Notebook on a nanobody against a thiamine phosphate synthase/TenI domain

The target is a thiamine phosphate synthase/TenI domain-containing protein from Pseudomonadota, and the binder is a nanobody of 115 residues. Every structure and every outcome below is computed by a model; nothing here has been measured. Numbering runs sequentially along each chain as shown.

Target sequence: MTLAEVSTQLNSANNNKLPPIMFLTDEHRVQDPLTICRYLPPGTGIILRDYNSPNRKNLAAQLSKIATKYKLILFVGDDMELALKIGAKGVHYRENTIQGGEARKNTNLIITSSAHSFAAIQKASEAGADAVILSPVFKTKSNLNKAPLGISLFSKWVAKSPLPVYPLGGITSHNAHLLLSSKAAGLAAIEGVVEEFYSPRET

Starting nanobody: QVQLVESGGGLVQAGGSLRLSCAASGFTISDGNMYWYRQAPGKEREWVAAIRAYRSVTEYADSVKGRFTISRDNAKNTVYLQMNSLKPEDTAVYYCYVKLFENYWGQGTQVTVSA

Backbone model:
């Protein structure tokens, strides 16, 4: 099963019409997010991370235009002011940057948050997040010092979560099917999205 | 057109109860996160309670937890706020709010709690 097929099946449990797929940018692992976005299914979420890139504001503006054109849902990492300025649909907070007063203030924005523990899921809910991205589910090259949750623990936390939960970390078309019993809201990925949608084998 | 109409506000003595209603039209309330906010004179609008579309999870601000209960009746397309053990500090205009992709606010209902 593809990432798209798995994410669609999972997303049927999503009552808030949240995106089936969350694509996270990464300034080191994904060199051309603008090109990748042109191939994403309509309704896919894009989470702009690239927190230390000197080109971040320009990339955000370009992603906003592409998201409008291809009917994608843009989230800006950490920066609500930038999100409002460029007309993004949401803000994504890192686990330690989400604050309850700010997320619950009078805003149109969809709020998501990273989480690495069940306590962080609860904190995100109390702060007013609409969904969480829980990582790492599988082993990744980028975080060798952190034990992955695995399917069993991930599924237990989703079952108890007060919010929709997206798995992140090592998710590809090869392992996404392992999440079908978890009741996740969809899938989040970085390189796995690139591999599925920007495939040279289909030329 | 999305519309939210609050009712049930009024004057009540401290320790009393009121039930607020928010009648929704133009959308199905089970599809959205539904909220109550309040605004006291000279203060910023503050969150009071939420009922999420996802699993109908309810959440409350610390100042009202244990005293207020949010609920919904999908057949009536209506959200409720049951307010018990009211305090003078609960005096405010209470607003119903829905979060879809866009935000919609009701016009508010006044709750006044006398000492």
């Amino acid at each position: 099963m593809t990432l798209a097929e798995v994410s669609t099946q999972l997303n049927s449990a999503n009552n808030n019409k949240l995106p089936p797929i969350m694509f996270l940018t990464d300034e080191h692992r994904v060199q051309d997010p603008l090109t990748i976005c042109r191939y994403l299914p309509p309704g896919t979420g894009i989470i702009l991370r690239d927190y230390n890139s000197p080109n971040r504001k320009n990339l955000a503006a370009q992603l906003s235009k592409i998201a409008t054109k291809y009917k994608l849902i843009l989230f800006v990492g950490d920066d609500m002011e930038l999100a409002l300025k460029i007309g993004a649909k949401g803000v994504h907070y890192r686990e330690n940057t989400i604050q309850g007063g700010e997320a619950r203030k009078n805003t149109n924005l969809i709020i998501t948050s990273s989480a690495h523990s069940f306590a962080a899921i609860q904190k995100a809910s109390e702060a007013g997040a609409d969904a969480v991205i829980l990582s790492p589910v599988f082993k990744t090259k980028s975080n060798l010092n952190k034990a992955p949750l695995g399917i069993s623990l991930f599924s237990k936390w989703v079952a108890k979560s007060p919010l929709p939960v997206y798995p992140l970390g090592g998710i590809t078309s090869h392992n996404a099917h392992l999440l079908l019993s978890s009741k996740a809201a969809g899938l989040a990925a970085i390189e796995g999205v690139v591999e599925e949608f920007y495939s040279p084998r289909e030329t | 057109q999305v519309q939210l109409v609050e009712s049930g506000g009024g004057l009540v003595q401290a320790g009393g109860s009121l039930r607020l209603s928010c009648a929704a039209s133009g959308f199905t309330i089970s599809d959205g996160n539904m909220y109550w906010y309040r605004q006291a004179p000279g203060k910023e609008r503050e969150w009071v309670a939420a009922i999420r579309a996802y699993r109908s999870v309810t959440e409350y601000a610390d100042s009202v937890k244990g005293r207020f209960t949010i609920s919904r009746d999908n057949a009536k397309n209506t959200v409720y706020l049951q307010m018990n053990s009211l305090k003078p500090e609960d005096t405010a205009v209470y607003y119903c709010y829905v979060k879809l992709f866009e935000n919609y606010w009701g016009q508010g209902t006044q709750v006044t709690v006398s000492a």

The starting design sits on a patch built from several separate stretches of the target. CDR2 lies along the loop S161 to P164 and reaches S125: Y54 packs against P162, L163 and P164, R55 hydrogen-bonds to the backbone of A159 and S161, and E59 forms a salt bridge with the target's R104. CDR3 runs beside T107 to I110, where K99 pairs with D130. From CDR1, N33 also hydrogen-bonds to D130. In the framework, Y37 and W47 meet R104. Each variant below is compared with the parent, meaning the best design so far.

The first variant is R52W, in CDR2. In the parent, R52 hydrogen-bonds to the backbone of S125 and A129 and packs against L163, though it also lies near the like-charged R104. The variant is far less likely to bind, by the model, and the parent stays. No reliable placement emerges, so there are no new contacts to read. Tryptophan is bulky and mostly nonpolar, so it probably cannot replace those backbone hydrogen bonds.

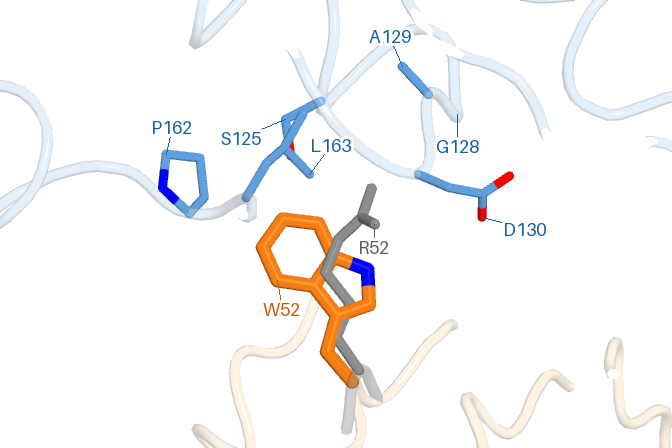
Close-up of R52W laid onto the earlier design's pose, with the old side chain gray, the new one orange and target residues, including S125, A129 and L163, blue. Here and below, any dashes link polar atoms that lie close in one sampled model; the text follows the consensus of the predictions, so the two can differ.

Next comes Y54S, also in CDR2. Y54 lays its ring against the target's P162, L163 and P164. The swap puts the variant far behind in the prediction, and the parent is kept. The model is unsure where this binder sits. The likely loss is the broad aromatic surface, which serine's small polar side chain cannot supply.

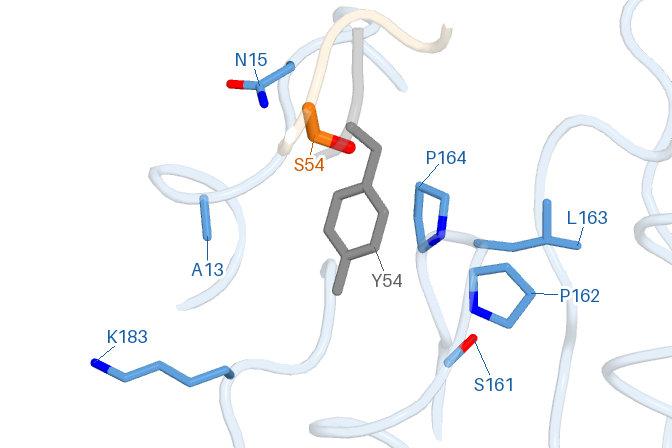
Close-up of Y54S laid onto the earlier design's pose, near target residues P162, L163 and P164.

Two CDR3 swaps are made together: F101D and N103R. F101 packs against I110, while N103 hydrogen-bonds to N108 and to the backbone of T107. The pair scores below the parent, which remains in place. D101 has no steady contact, and R103 still packs against N108 but makes neither hydrogen bond. A charged aspartate is probably a poor match for a nonpolar neighbor like I110, though the pair leaves each swap's share unknown.

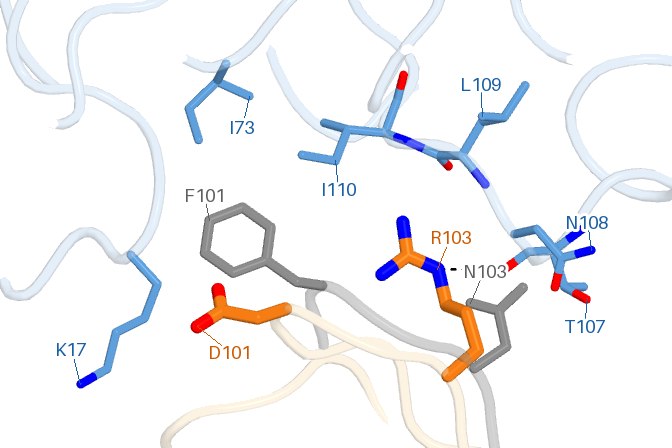
Close-up of F101D and N103R, with target residues I73, T107, N108 and I110 among those drawn.

The next variant joins D31Y in CDR1 to K99A in CDR3. D31 has only a marginal contact with N15. K99 does more: it forms a salt bridge with D130 and hydrogen-bonds to the backbone of L109. Together the swaps are expected to hurt badly, and the parent stands. The predicted pose is too uncertain to give contacts. Alanine can make neither of lysine's polar interactions, which may be much of the problem, but D31Y is not ruled out.

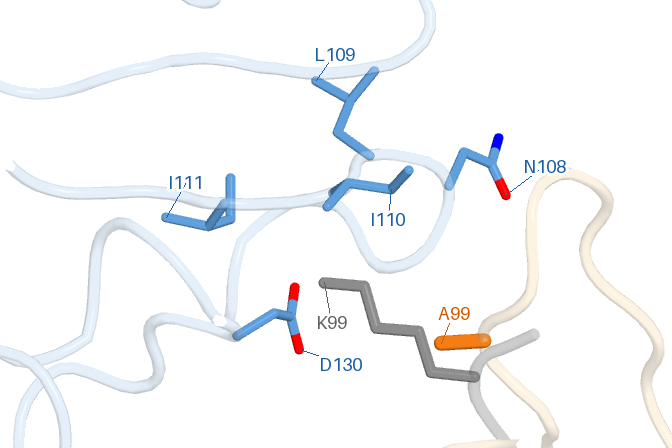
Close-up of K99A, with target residues L109, I110 and D130 among those drawn.

In CDR2, A53Y and Y54I are tried as a pair. A53 has no steady contact with the target; Y54 packs against P162, L163 and P164. The variant is predicted to weaken binding by a large margin and is not carried forward. Again the model gives no trustworthy pose. Isoleucine is greasy but lacks an aromatic ring, so hydrophobicity alone may not be enough at 54, although the added bulk at 53 could also contribute.

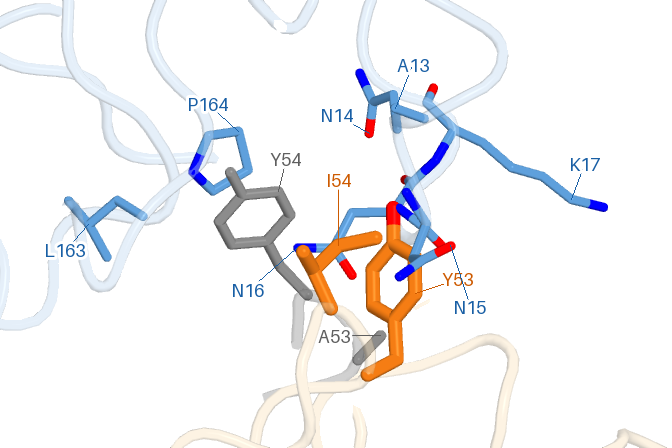
Close-up of A53Y and Y54I laid onto the earlier design's pose, near target residues N15, L163 and P164.

V57T changes a CDR2 side chain that packs against P162. The variant comes out ahead in the prediction and becomes the parent. T57 keeps the packing and adds a hydrogen bond to the backbone of P162, while nearby R52 gains one to S125. Threonine is close to valine in size but carries a hydroxyl, which probably explains the gain.

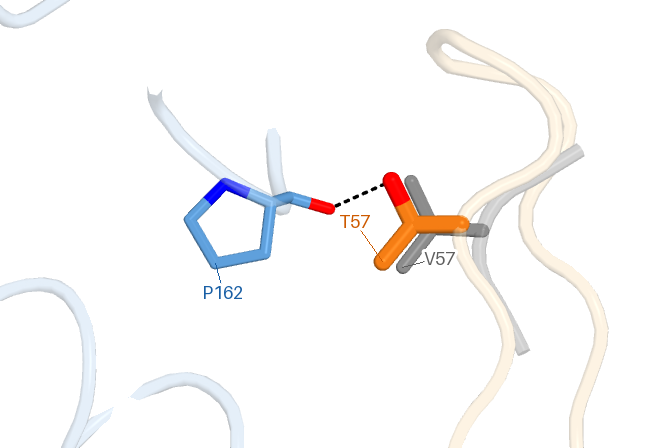
Close-up of V57T beside target residue P162.

Y54E and K99A now go into this new parent together. Here Y54 hydrogen-bonds to the backbone of V158 as well as packing on P162, L163 and P164, and K99 holds its salt bridge with D130 and its hydrogen bond to the backbone of L109. By the model, the double swap is far less likely to bind, so the parent is unchanged. Its placement is unreliable. One swap removes an aromatic ring and the other a positive charge; the result cannot be divided between them.

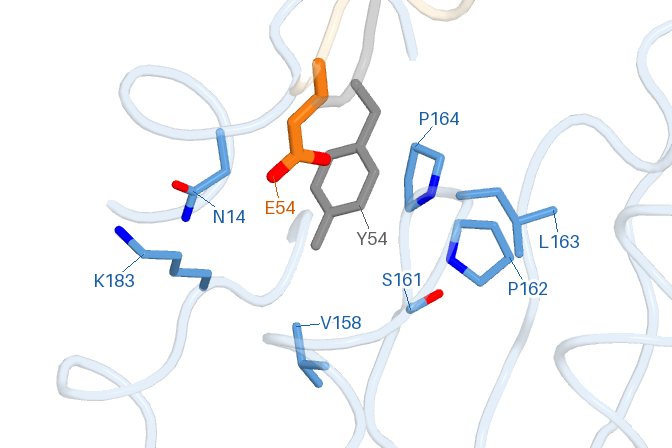
Close-up of Y54E laid onto the earlier design's pose, near target residues V158, P162, L163 and P164.

T57L is paired with K99H. T57 packs against P162 and hydrogen-bonds to its backbone; K99 contacts D130 and the backbone of L109 as before. The variant scores far below the parent and is dropped. No dependable contacts can be listed. Leucine cannot form the side-chain hydrogen bond at 57, and histidine is shorter than lysine and often uncharged, so either swap could be costly.

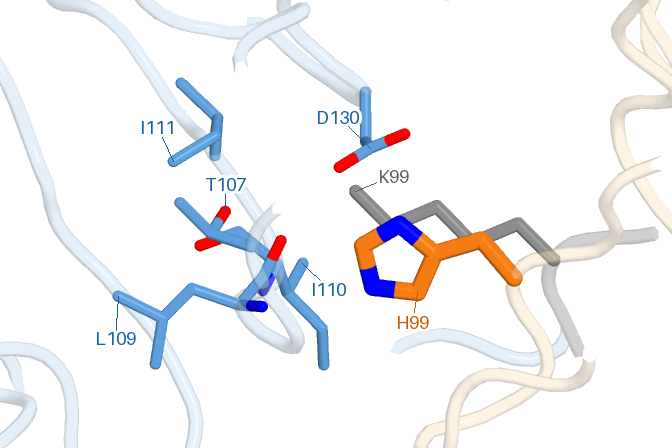
Close-up of K99H, with target residues T107, L109 and D130 among those drawn.

S56G in CDR2 comes with F101W in CDR3. S56 has no steady target contact, and F101 now packs against I73. This pair is predicted to strengthen binding, and it is carried forward. G56 still touches nothing steadily, whereas W101 packs against K17, L18, P19, I73 and I110 and hydrogen-bonds to the backbone of K17. D31 also gains a hydrogen bond to N15. The larger aromatic ring system of tryptophan plausibly helps, but glycine's effect is not isolated.

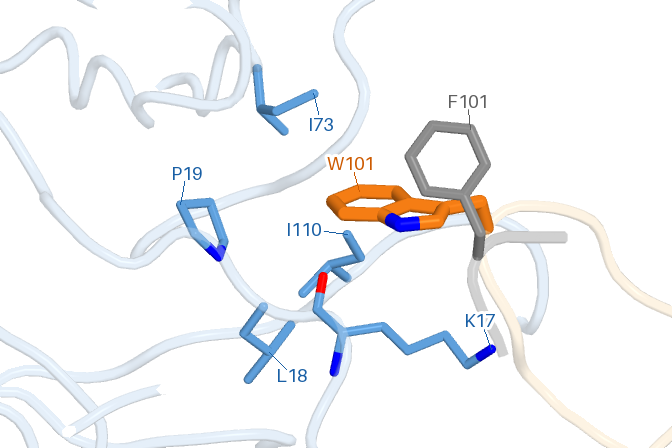
Close-up of F101W among target residues K17, L18, P19, I73 and I110.

Two neighboring CDR3 swaps follow, E102D and N103G. E102 has no steady contact, while N103 packs against and hydrogen-bonds to N108. The variant is more likely to bind, by the model, and becomes the parent. D102 forms a salt bridge with K89, and G103 has only a slight contact with N108. W101 now packs on K89 and hydrogen-bonds to it through its own backbone, and K99 packs on I110, though Y54 loses its hydrogen bond to V158. The new pairing of opposite charges is a likely contributor, but the two swaps are not separated.

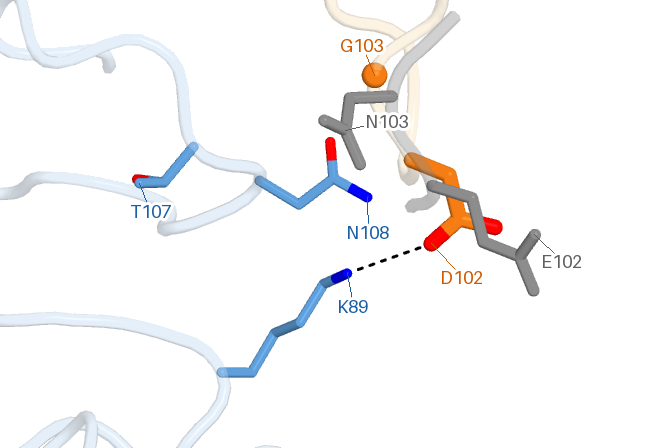
Close-up of E102D and N103G near target residues K89, T107 and N108.

Y97R replaces a CDR3 tyrosine that hydrogen-bonds to the backbone of T107. The variant falls behind in the prediction, and the parent holds. R97 keeps that hydrogen bond and adds one to N108, yet W101 loses both its packing and its backbone hydrogen bond to K89. Arginine also brings positive charge near the target's K105, which may be unfavorable.

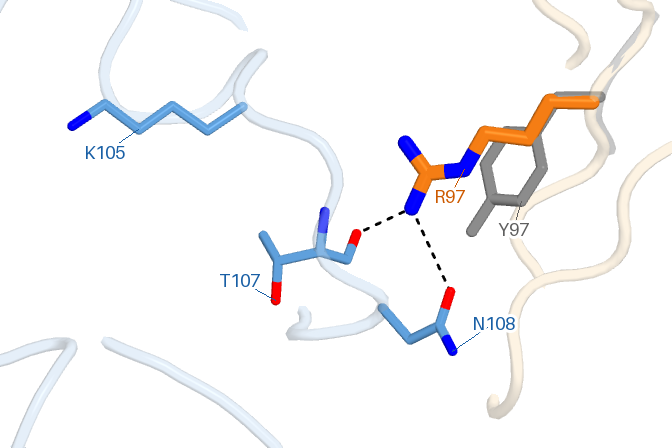
Close-up of Y97R near target residues K105, T107 and N108.

N33D is a CDR1 swap. N33 has a marginal contact with D130 in this parent. The change is expected to hurt, and the parent is retained. D33 places a second negative charge close to D130, and repulsion between the two is the simplest explanation.

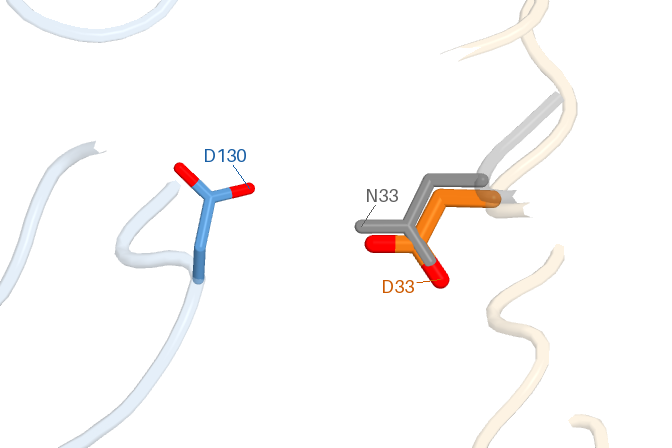
Close-up of N33D beside target residue D130.

Position 97 is tested again, this time with Y97W. The tyrosine's hydrogen bond to the backbone of T107 is the contact at stake. The variant scores below the parent and goes no further. W97 packs against T107 but does not make the hydrogen bond. Here the extra aromatic surface seems not to repay the lost polar contact.

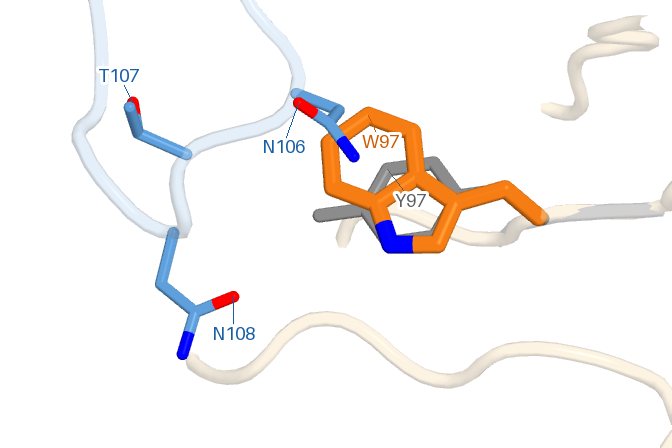
Close-up of Y97W near target residues N106, T107 and N108.

R52N returns to CDR2. R52 hydrogen-bonds to the backbone of S125 and A129 and packs against L163. The variant comes out ahead, by the model's estimate, and is the new parent. N52 hydrogen-bonds to the backbone of P162 instead. R55 gains a hydrogen bond to the backbone of V158, Y97 gains one to T107, and E59 packs on E126; in exchange, E59 loses its salt bridge with R104 and K99 its packing on I110. Asparagine is smaller and uncharged but still polar, which may suit this spot, though the mixed contact changes do not fully explain the gain.

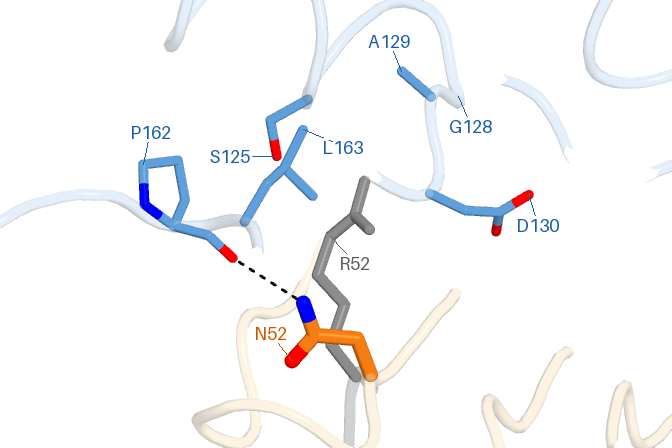
Close-up of R52N, with target residues S125, A129, P162 and L163 among those drawn.

R55I alters the neighboring CDR2 arginine, which hydrogen-bonds to the backbone of V158, A159 and S161 and packs against A159. It is predicted to weaken binding greatly, so the parent stays. The model finds no secure pose. Isoleucine's side chain cannot form hydrogen bonds, so that whole polar set is probably lost.

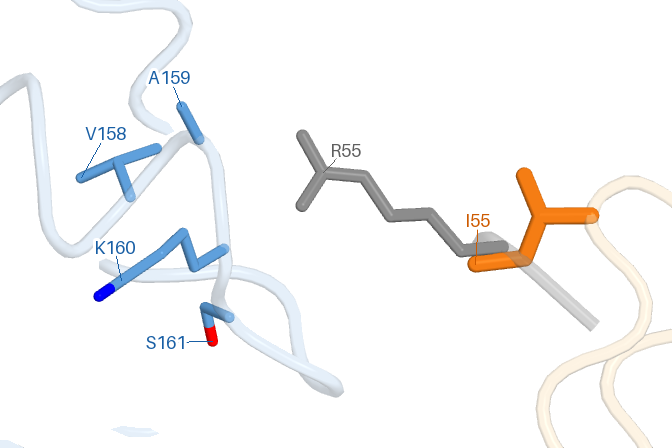
Close-up of R55I laid onto the earlier design's pose, near target residues V158, A159, K160 and S161.

Y54F and Y97W are combined. Y54 packs against P162, L163 and P164; Y97 packs on T107 and hydrogen-bonds to both its side chain and its backbone. The variant lands far behind the parent and is set aside. Its contacts cannot be read with confidence. Both swaps remove a tyrosine hydroxyl, and the loss at 97 likely matters, but the share due to Y54F stays unknown.

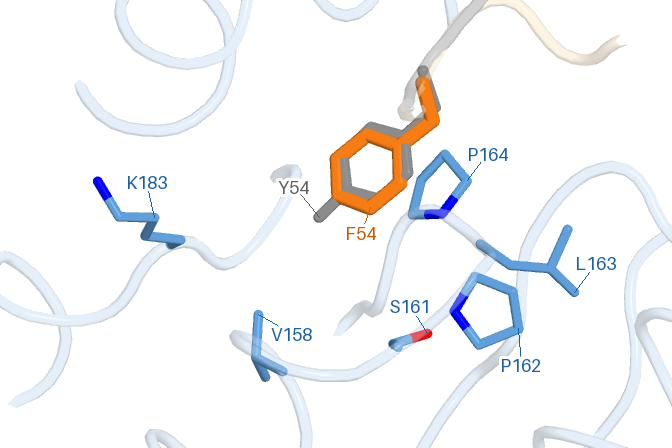
Close-up of Y54F, with target residues V158, P162, L163 and P164 among those drawn.

K99R keeps the positive charge in CDR3. K99 forms the salt bridge with D130 and hydrogen-bonds to the backbone of L109. The swap is predicted to weaken binding, and the parent remains. R99 hydrogen-bonds to the backbone of T107 and L109 but makes no salt bridge with D130. Like charge is evidently not enough; arginine's bulkier end group may fit less well here.

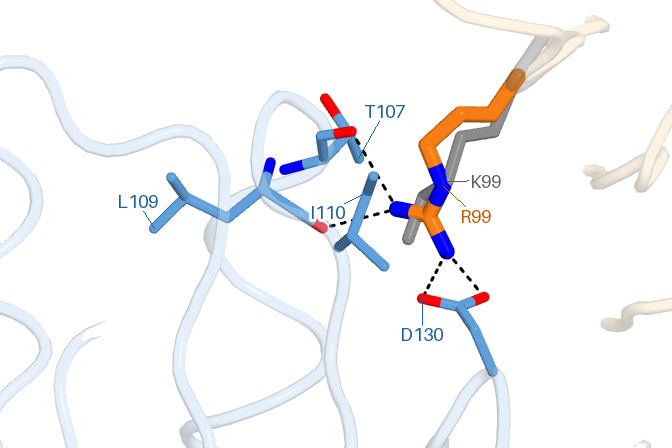
Close-up of K99R near target residues T107, L109, I110 and D130.

The best design overall is therefore the R52N variant, which carries R52N, S56G, V57T, F101W, E102D and N103G. The model ranks it far above the starting nanobody, with a confident predicted interface.

Best design: QVQLVESGGGLVQAGGSLRLSCAASGFTISDGNMYWYRQAPGKEREWVAAINAYRGTTEYADSVKGRFTISRDNAKNTVYLQMNSLKPEDTAVYYCYVKLWDGYWGQGTQVTVSA

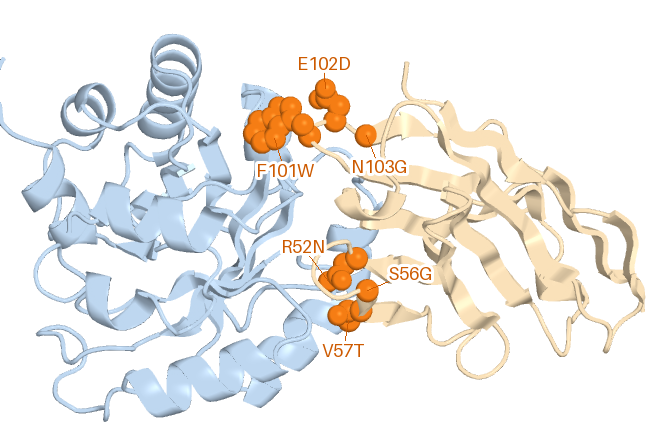
The whole complex, target pale blue and binder pale orange, with the side chains that differ from the start as orange spheres.

What does this target want from a binder? In CDR2, the predictions favor an aromatic tyrosine at 54 against P162, L163 and P164. Serine alone does badly there, while isoleucine, glutamate and phenylalanine fail only in company with other swaps. They favor arginine at 55 to hydrogen-bond along the backbone from V158 to S161, and a small polar side chain at 52 over either arginine or tryptophan. At 57, threonine improves on valine by adding a hydrogen bond to P162; leucine is doubtful, having been tried only alongside K99H.

In CDR3, they favor tyrosine at 97, which combines packing with hydrogen bonding at T107, and lysine at 99, which pairs with D130 and reaches the backbone of L109. Even arginine is a poorer choice at 99. A broad aromatic residue at 101 looks useful near I73 and K89, and an aspartate at 102 can pair with K89, though both arrived with other swaps. In CDR1, a neutral asparagine at 33 suits D130 better than an acid does.

The things to avoid are negative charge beside D130, nonpolar replacements for side chains that hydrogen-bond to the target's backbone, and the loss of the aromatic ring that covers P162 to P164.